Client: The target is N-acetylglutamate synthase from Acinetobacter.

Target sequence: MLNLLNNKVFMSVANTANGDVNSATRFYYNQKNGVVTATYSGGFVVKGSIIGKMLDEYNFEICYQHLTVAGELKAGHCKSKISLLDNDVIKIDETWKFLTGDQAEGTSELVEVVLN

Starting minibinder: MSPEERRRERERLAKRIEAIARRAGALLERLRASGSPAYDKNLADAGRAKRRLAELLRDPDINLERLAGALDDFEEEVAYAERQEEERERRARQ

Predicted complex (target, then binder):
Amino acid sequence: MLNLLNNKVFMSVANTANGDVNSATRFYYNQKNGVVTATYSGGFVVKGSIIGKMLDEYNFEICYQHLTVAGELKAGHCKSKISLLDNDVIKIDETWKFLTGDQAEGTSELVEVVLN
Amino acid sequence: MSPEERRRERERLAKRIEAIARRAGALLERLRASGSPAYDKNLADAGRAKRRLAELLRDPDINLERLAGALDDFEEEVAYAERQEEERERRARQ
């Protein structure tokens, strides 16, 4: 397994209108032994965390939770697909569903932040 | 925080929202004028951010430190988009 998500930073480049995540949100991922972990913050997310598992080399699923700026605690599930763009930049296509509140669903795209 | 201090901080944040929104508006005009592929996304993102921040500021119980943090992130989002457009324009001149 290539550990494609290990020590990677992502930003949101597309999200359906009902998410707390926007282009200011940063996701700090790690991957080890088929386990996915991450933290995230920015946009309308004060702090979030992720634990998940690889399904195969390019597919994984996670549970996530976060505190919003409005003071809400939200939790959800996401199925994600990894693809490689030009220059080996990583893209993640997410299909998410909140398990709290009105149980909203949506999609999003994350792209690796290329550091200088 | 006393009621008076809270009122003053809410006023400061409201003025700051308007300032960042004006800056975002200027960026959007620049993106439109240059034919940037980033125009539609930035228009949608800035609109949602401004509306949501305004709604949060109307909540009498909102945590003002968290709201200020969201404003910092909105400002950085605009700054990032400005840098990206400057780089795109510079490359187009090459």
């Amino acid at each position: 397994m290539l550990n494609l998500l290990n020590n990677k930073v992502f930003m949101s480049v597309a999200n359906t209108a009902n998410g707390d995540v926007n282009s200011a949100t940063r996701f700090y991922y790690n991957q080890k032994n088929g386990v996915v972990t991450a933290t995230y913050s920015g946009g309308f997310v004060v702090k979030g965390s992720i634990i998940g598992k690889m399904l195969d080399e390019y597919n994984f699923e996670i549970c996530y939770q976060h505190l919003t700026v409005a003071g809400e605690l939200k939790a959800g599930h996401c199925k994600s697909k990894i693809s490689l763009l030009d220059n080996d930049v990583i893209k993640i296509d997410e299909t998410w569903k909140f398990l709290t509140g009105d149980q909203a669903e949506g999609t999003s795209e994350l792209v690796e932040v290329v550091l200088n | 925080m006393s009621p008076e201090e809270r009122r003053r901080e809410r006023e400061r944040l409201a003025k700051r929202i308007e300032a960042i929104a004006r800056r975002a508006g200027a960026l959007l005009e620049r993106l439109r004028a240059s034919g940037s592929p980033a125009y539609d996304k930035n228009l949608a993102d800035a609109g949602r951010a401004k509306r949501r921040l305004a709604e949060l500021l109307r909540d009498p119980d909102i945590n003002l430190e968290r709201l200020a943090g969201a404003l910092d992130d909105f400002e950085e989002e605009v700054a990032y988009a400005e840098r990206q457009e400057e780089e795109r324009e510079r490359r187009a001149r090459q």

Consultant: Every structure and outcome here is computed, and none rests on measured binding.

Client: What do the binder mutations L56->Q and I62->W do?

Consultant: L56 rests against target F44, V69 and A70, while loop residue I62 grazes the latter two. This candidate ranks worse than the start and has no reliable pose. Polar glutamine may suit that hydrophobic patch poorly, or tryptophan may crowd it.

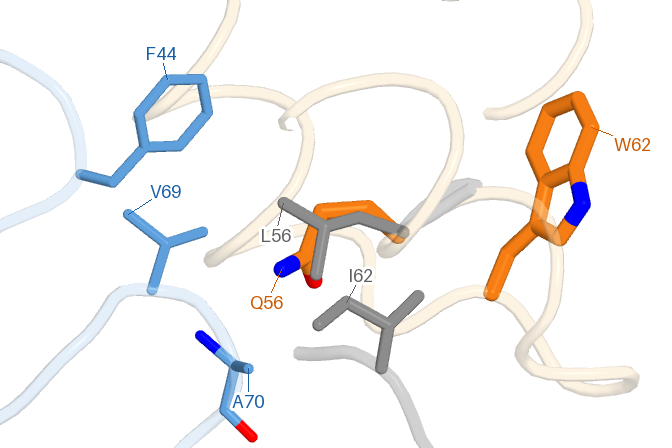
L56->Q and I62->W overlaid on the earlier pose, with old side chains gray, new ones orange, and target F44, V69 and A70 blue. Each close-up shows one of several predicted models, with close polar atoms joined by dashes; a bond that most other predictions lack is treated as absent in the text.

Client: How about K41->I with R66->E?

Consultant: K41, in helix 2, touches target V13. R66, in helix 3, lies against target V46 and V69 and hydrogen-bonds to the V69 backbone. Predicted affinity decreases, and the binder's placement is uncertain. Glutamate cannot donate that bond, but its negative charge could also matter.

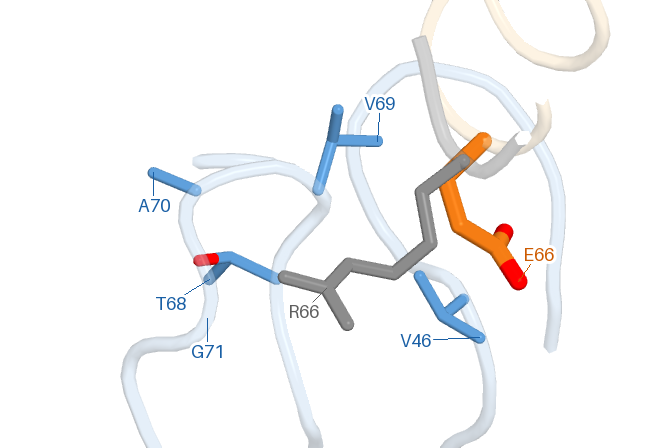
R66->E beside target V46 and V69.

Client: And I17->L with R52->A?

Consultant: I17, in helix 1, makes no consistent contact. R52, in helix 2, meets target F44 and forms a salt bridge with target D20, though near the target's like-charged K74. The candidate underperforms in silico, without a dependable pose. Alanine is probably too short to replace those contacts.

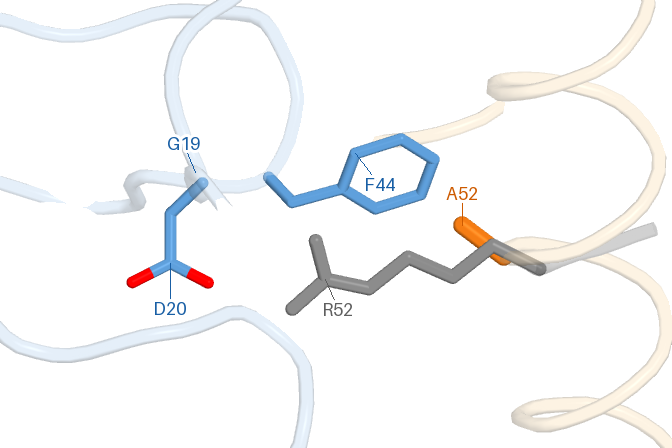
R52->A overlaid near target D20 and F44.

Client: What about R52->H with D73->L?

Consultant: Besides R52's contacts, this involves D73 in helix 3, which touches target A24 and G42 and hydrogen-bonds to the G43 backbone. The candidate is expected to be a weaker binder, so the start remains the current lead. No clear pose emerges; leucine's inability to make that bond may contribute.

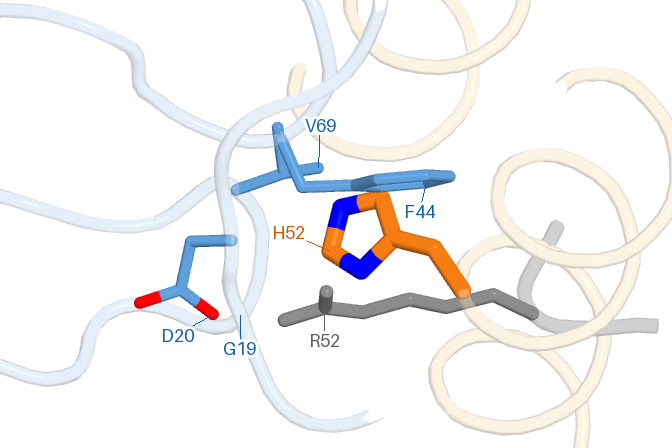
R52->H overlaid near target G19, D20 and F44.

Client: What happens with R48->Y and A49->S?

Consultant: In helix 2, R48 brushes target A17 and A49 sits against target F44. Predicted affinity increases greatly, making this the current lead. Y48 contacts target N18 and hydrogen-bonds to the G19 backbone, S49 skims target N22 and F44, and K41 leaves target V13. The aromatic ring plausibly fits this target loop better, though both mutations arrive together.

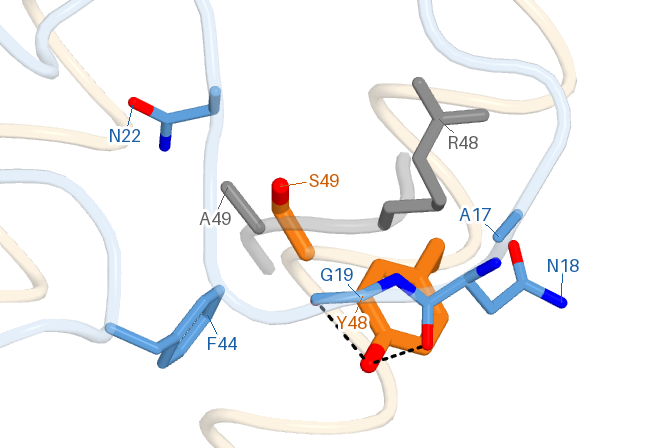
R48->Y and A49->S with target N18, G19, N22 and F44.

Client: And Y48->R with R51->K?

Consultant: Y48 holds target N18 and G19, while nearby R51 has no regular partner. The candidate ranks far worse. R48 reaches only target A17. Since S49 stays and K51 also lacks steady contact, tyrosine likely explains much of the previous gain.

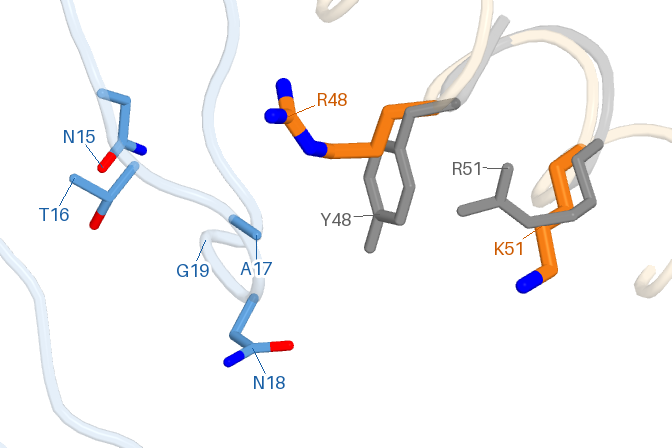
Y48->R and R51->K near target A17, N18 and G19.

Client: How does A46->L with R66->H fare?

Consultant: A46, in helix 2, has no lasting contact; R66 engages target V46 and V69. The modelled interaction gets stronger, and both mutations carry forward. H66 keeps only V46, and L46 gains no partner. Elsewhere, Y48 shifts from target N18 onto G19, S49 settles against target F44, and E77 hydrogen-bonds to target N22, while R52 loses its bonds to target G19 and D20. The benefit may lie in this resettling, and the salt bridge appears dispensable.

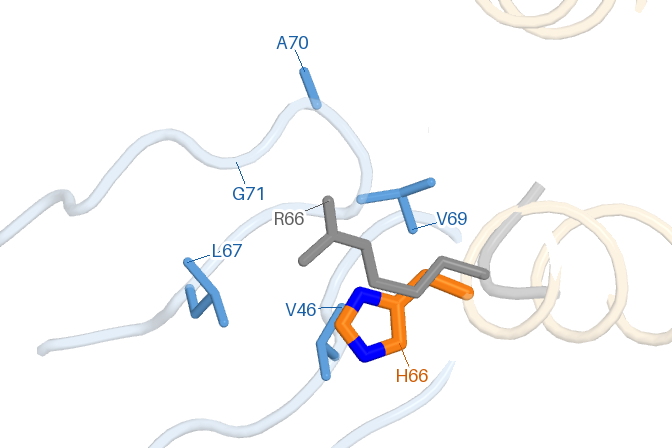
R66->H beside target V46 and V69.

Client: What of D73->S with E77->Q?

Consultant: D73 touches target A24, G42 and G43, bonding to the G43 backbone; E77, a helical turn away, hydrogen-bonds to target N22. This candidate outperforms in silico and becomes the current lead. S73 preserves the backbone bond, while Q77 lies on target S23 and A24 and hydrogen-bonds to R26. Binder K41, Y48 and I62 pick up target V13, F44 and V69 respectively, as binder A70 and E76 lose contacts. Neutral polar groups may sit against these loops more easily than carboxylates, which are costly to strip of water.

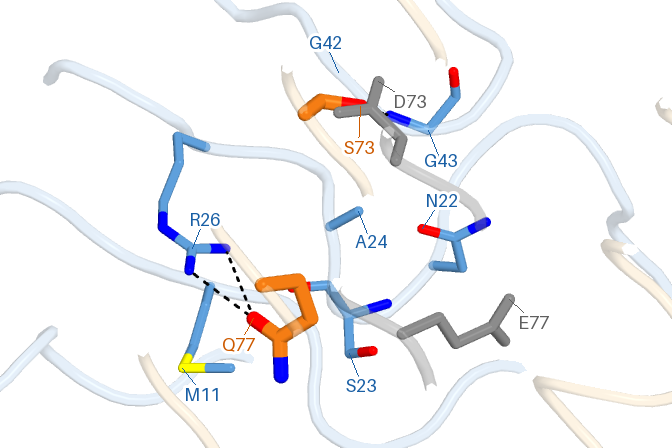
D73->S and E77->Q among target S23, A24, R26, G42 and G43.

Client: And D45->T with H66->W?

Consultant: D45, in helix 2, just reaches target S23, and H66 leans on target V46. Predicted affinity decreases sharply, with no trustworthy pose. Tryptophan may be too bulky here, although its effect cannot be separated from threonine's.

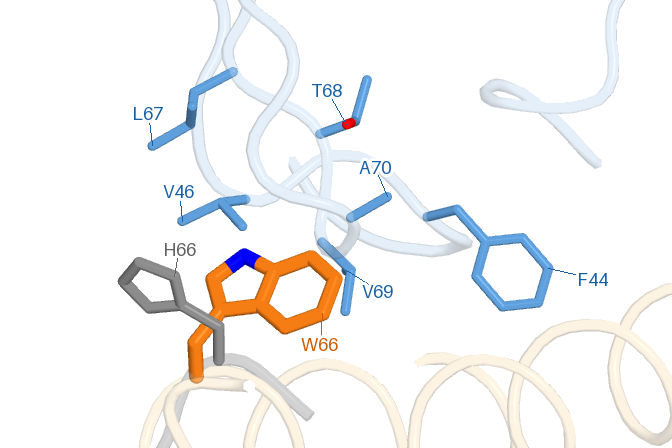
H66->W overlaid near target V46, L67 and V69.

Client: What do L53->F and F74->M do?

Consultant: L53, in helix 2, and F74, in helix 3, both press on target F44, and F74 also covers target A24 and G43. The candidate ranks worse. F53 retains its contact, but M74 merely grazes A24, suggesting that a flexible chain fills this space less well than a ring.

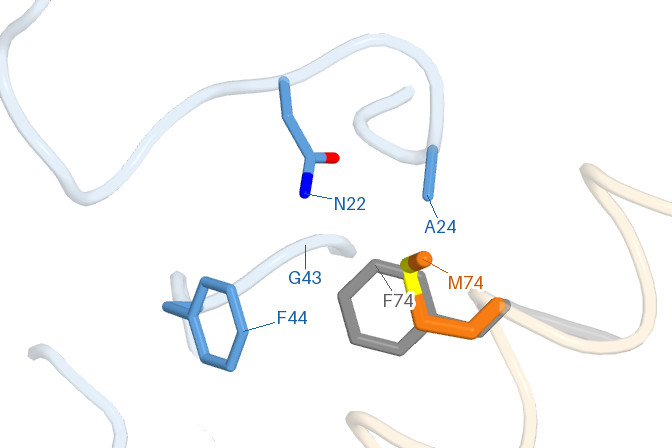
F74->M facing target A24, G43 and F44.

Client: How about K41->E with Q77->M?

Consultant: K41 meets target V13; Q77 engages target S23, A24 and R26. The modelled interaction gets weaker. E41 hardly reaches V13, and M77 moves to target N22 without the R26 bond. Binder A70 gains target F44 and V69, but F74 loses its packing, so the disturbance seems to spread along helix 3.

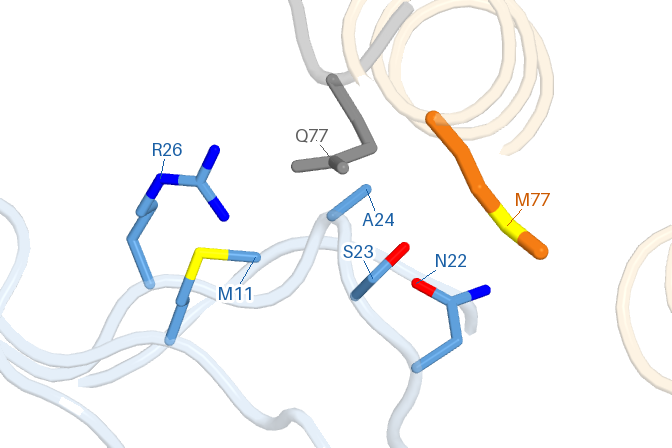
Q77->M near target N22, S23, A24 and R26.

Client: And L53->V with R83->Q?

Consultant: L53 touches target F44, while R83, in helix 3, has no stable partner. Predicted affinity is essentially unchanged, and the current lead stays. V53 still reaches F44, Q83 remains free, and contacts elsewhere are both gained and lost. A smaller hydrophobic residue apparently suffices at 53.

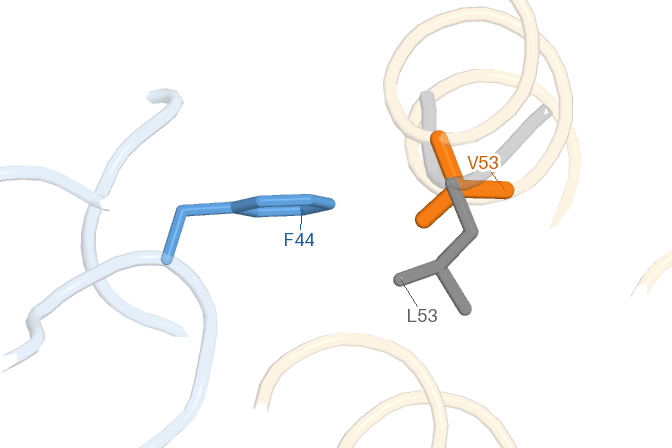
L53->V beside target F44.

Client: What about S49->W with F74->N?

Consultant: S49 lightly touches target N22 and F44; F74 spans target A24, G43 and F44. This is expected to be a much weaker binder, and its pose is unresolved. Asparagine probably sacrifices hydrophobic packing, while tryptophan may not fit where serine does.

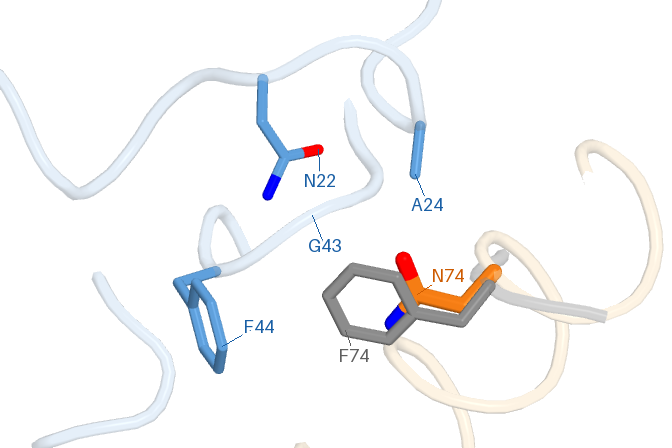
F74->N overlaid near target A24, G43 and F44.

Client: How does H66->M with Q77->N compare?

Consultant: H66 contacts target V46, and Q77 reaches across target S23 and A24 to R26. The candidate underperforms heavily in silico. M66 keeps V46, but N77 only hydrogen-bonds to S23. The shorter amide may fall short of R26, though methionine could share the blame.

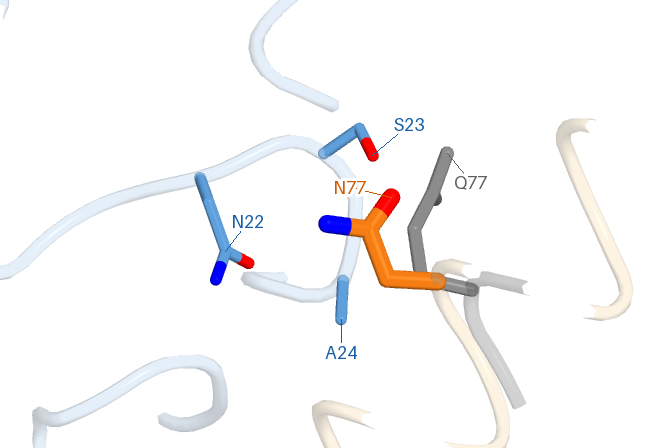
Q77->N near target N22, S23 and A24, with the old binder overlaid on the new pose.

Client: What happens with L56->K and Y80->G?

Consultant: L56, in helix 2, sits among target F44, V69 and A70, and Y80, in helix 3, covers target M11 and V113. The candidate ranks far worse and cannot be placed reliably. Lysine would bring a charge into a hydrophobic patch, while glycine removes the ring and may loosen the helix; either could be responsible.

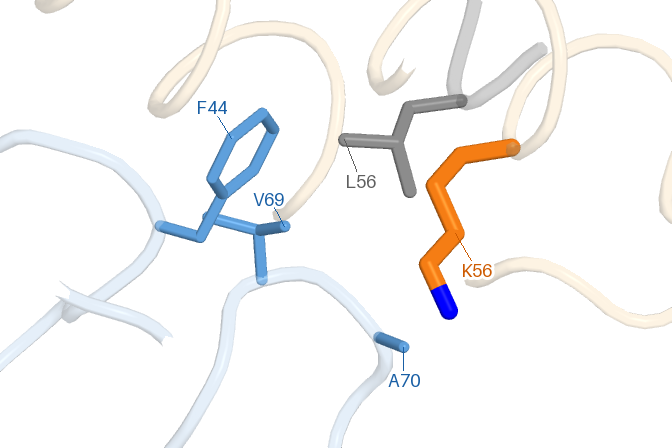
L56->K beside target F44, V69 and A70.

Client: And F74->V with Q77->L?

Consultant: Both existing residues touch target A24, with F74 also on target G43 and F44, and Q77 on target S23 and R26. The modelled interaction gets far weaker. V74 only skims F44, and L77 brushes target N22 and S23. Binder Y80 loses target M11, although binder A70 gains contacts. Lost aromatic packing and the missing R26 bond are likely causes.

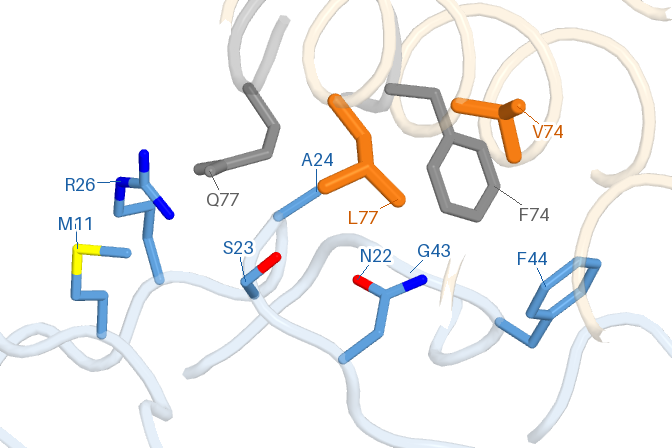
F74->V and Q77->L near target S23, A24, R26, G43 and F44.

Client: How about L53->M with F74->P?

Consultant: L53 and F74 share target F44, with F74 extending over target A24 and G43. Predicted affinity decreases steeply, and no convincing pose appears. Proline probably distorts helix 3 as well as removing the ring, though methionine's part is not isolated.

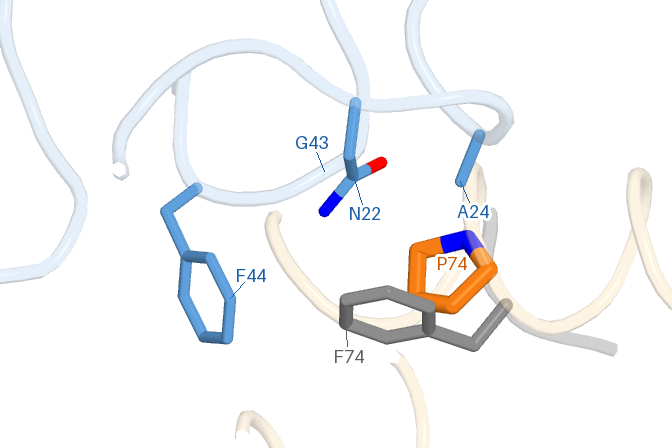
F74->P overlaid near target A24, G43 and F44.

Client: Which candidate ranks best overall?

Consultant: The one carrying A46->L, R48->Y, A49->S, R66->H, D73->S and E77->Q. It ranks far better than the start, and its interface is predicted with confidence.

Its sequence: MSPEERRRERERLAKRIEAIARRAGALLERLRASGSPAYDKNLADLGYSKRRLAELLRDPDINLEHLAGALDSFEEQVAYAERQEEERERRARQ

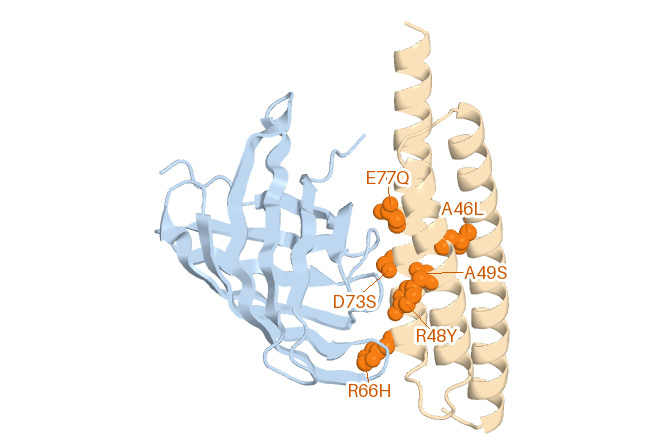
The whole final complex, with the target pale blue, the binder pale orange, and side chains that differ from the start as orange spheres.

Client: What does this target want from a binder?

Consultant: The predictions favor surrounding target F44 with binder Y48, R52, L53, L56 and F74. That means tyrosine at 48, phenylalanine at 74, a long side chain at 52, and aliphatic residues at 53 and 56, with valine tolerated at 53. Along helix 3, they favor histidine at 66 against target V46, a small neutral hydrogen-bonding residue at 73 for the target's G43 backbone, and glutamine at 77 to reach target R26. At the edges, K41 meets target V13, I62 meets target V69, and Y80 covers target M11 and V113.

They disfavor polar or charged residues at 56, losing the rings at 48, 74 or 80, shorter or hydrophobic replacements at 77, tryptophan at 49, 62 or 66, and proline or glycine within helix 3. Because the mutations come in pairs, each preference at a single position remains an inference.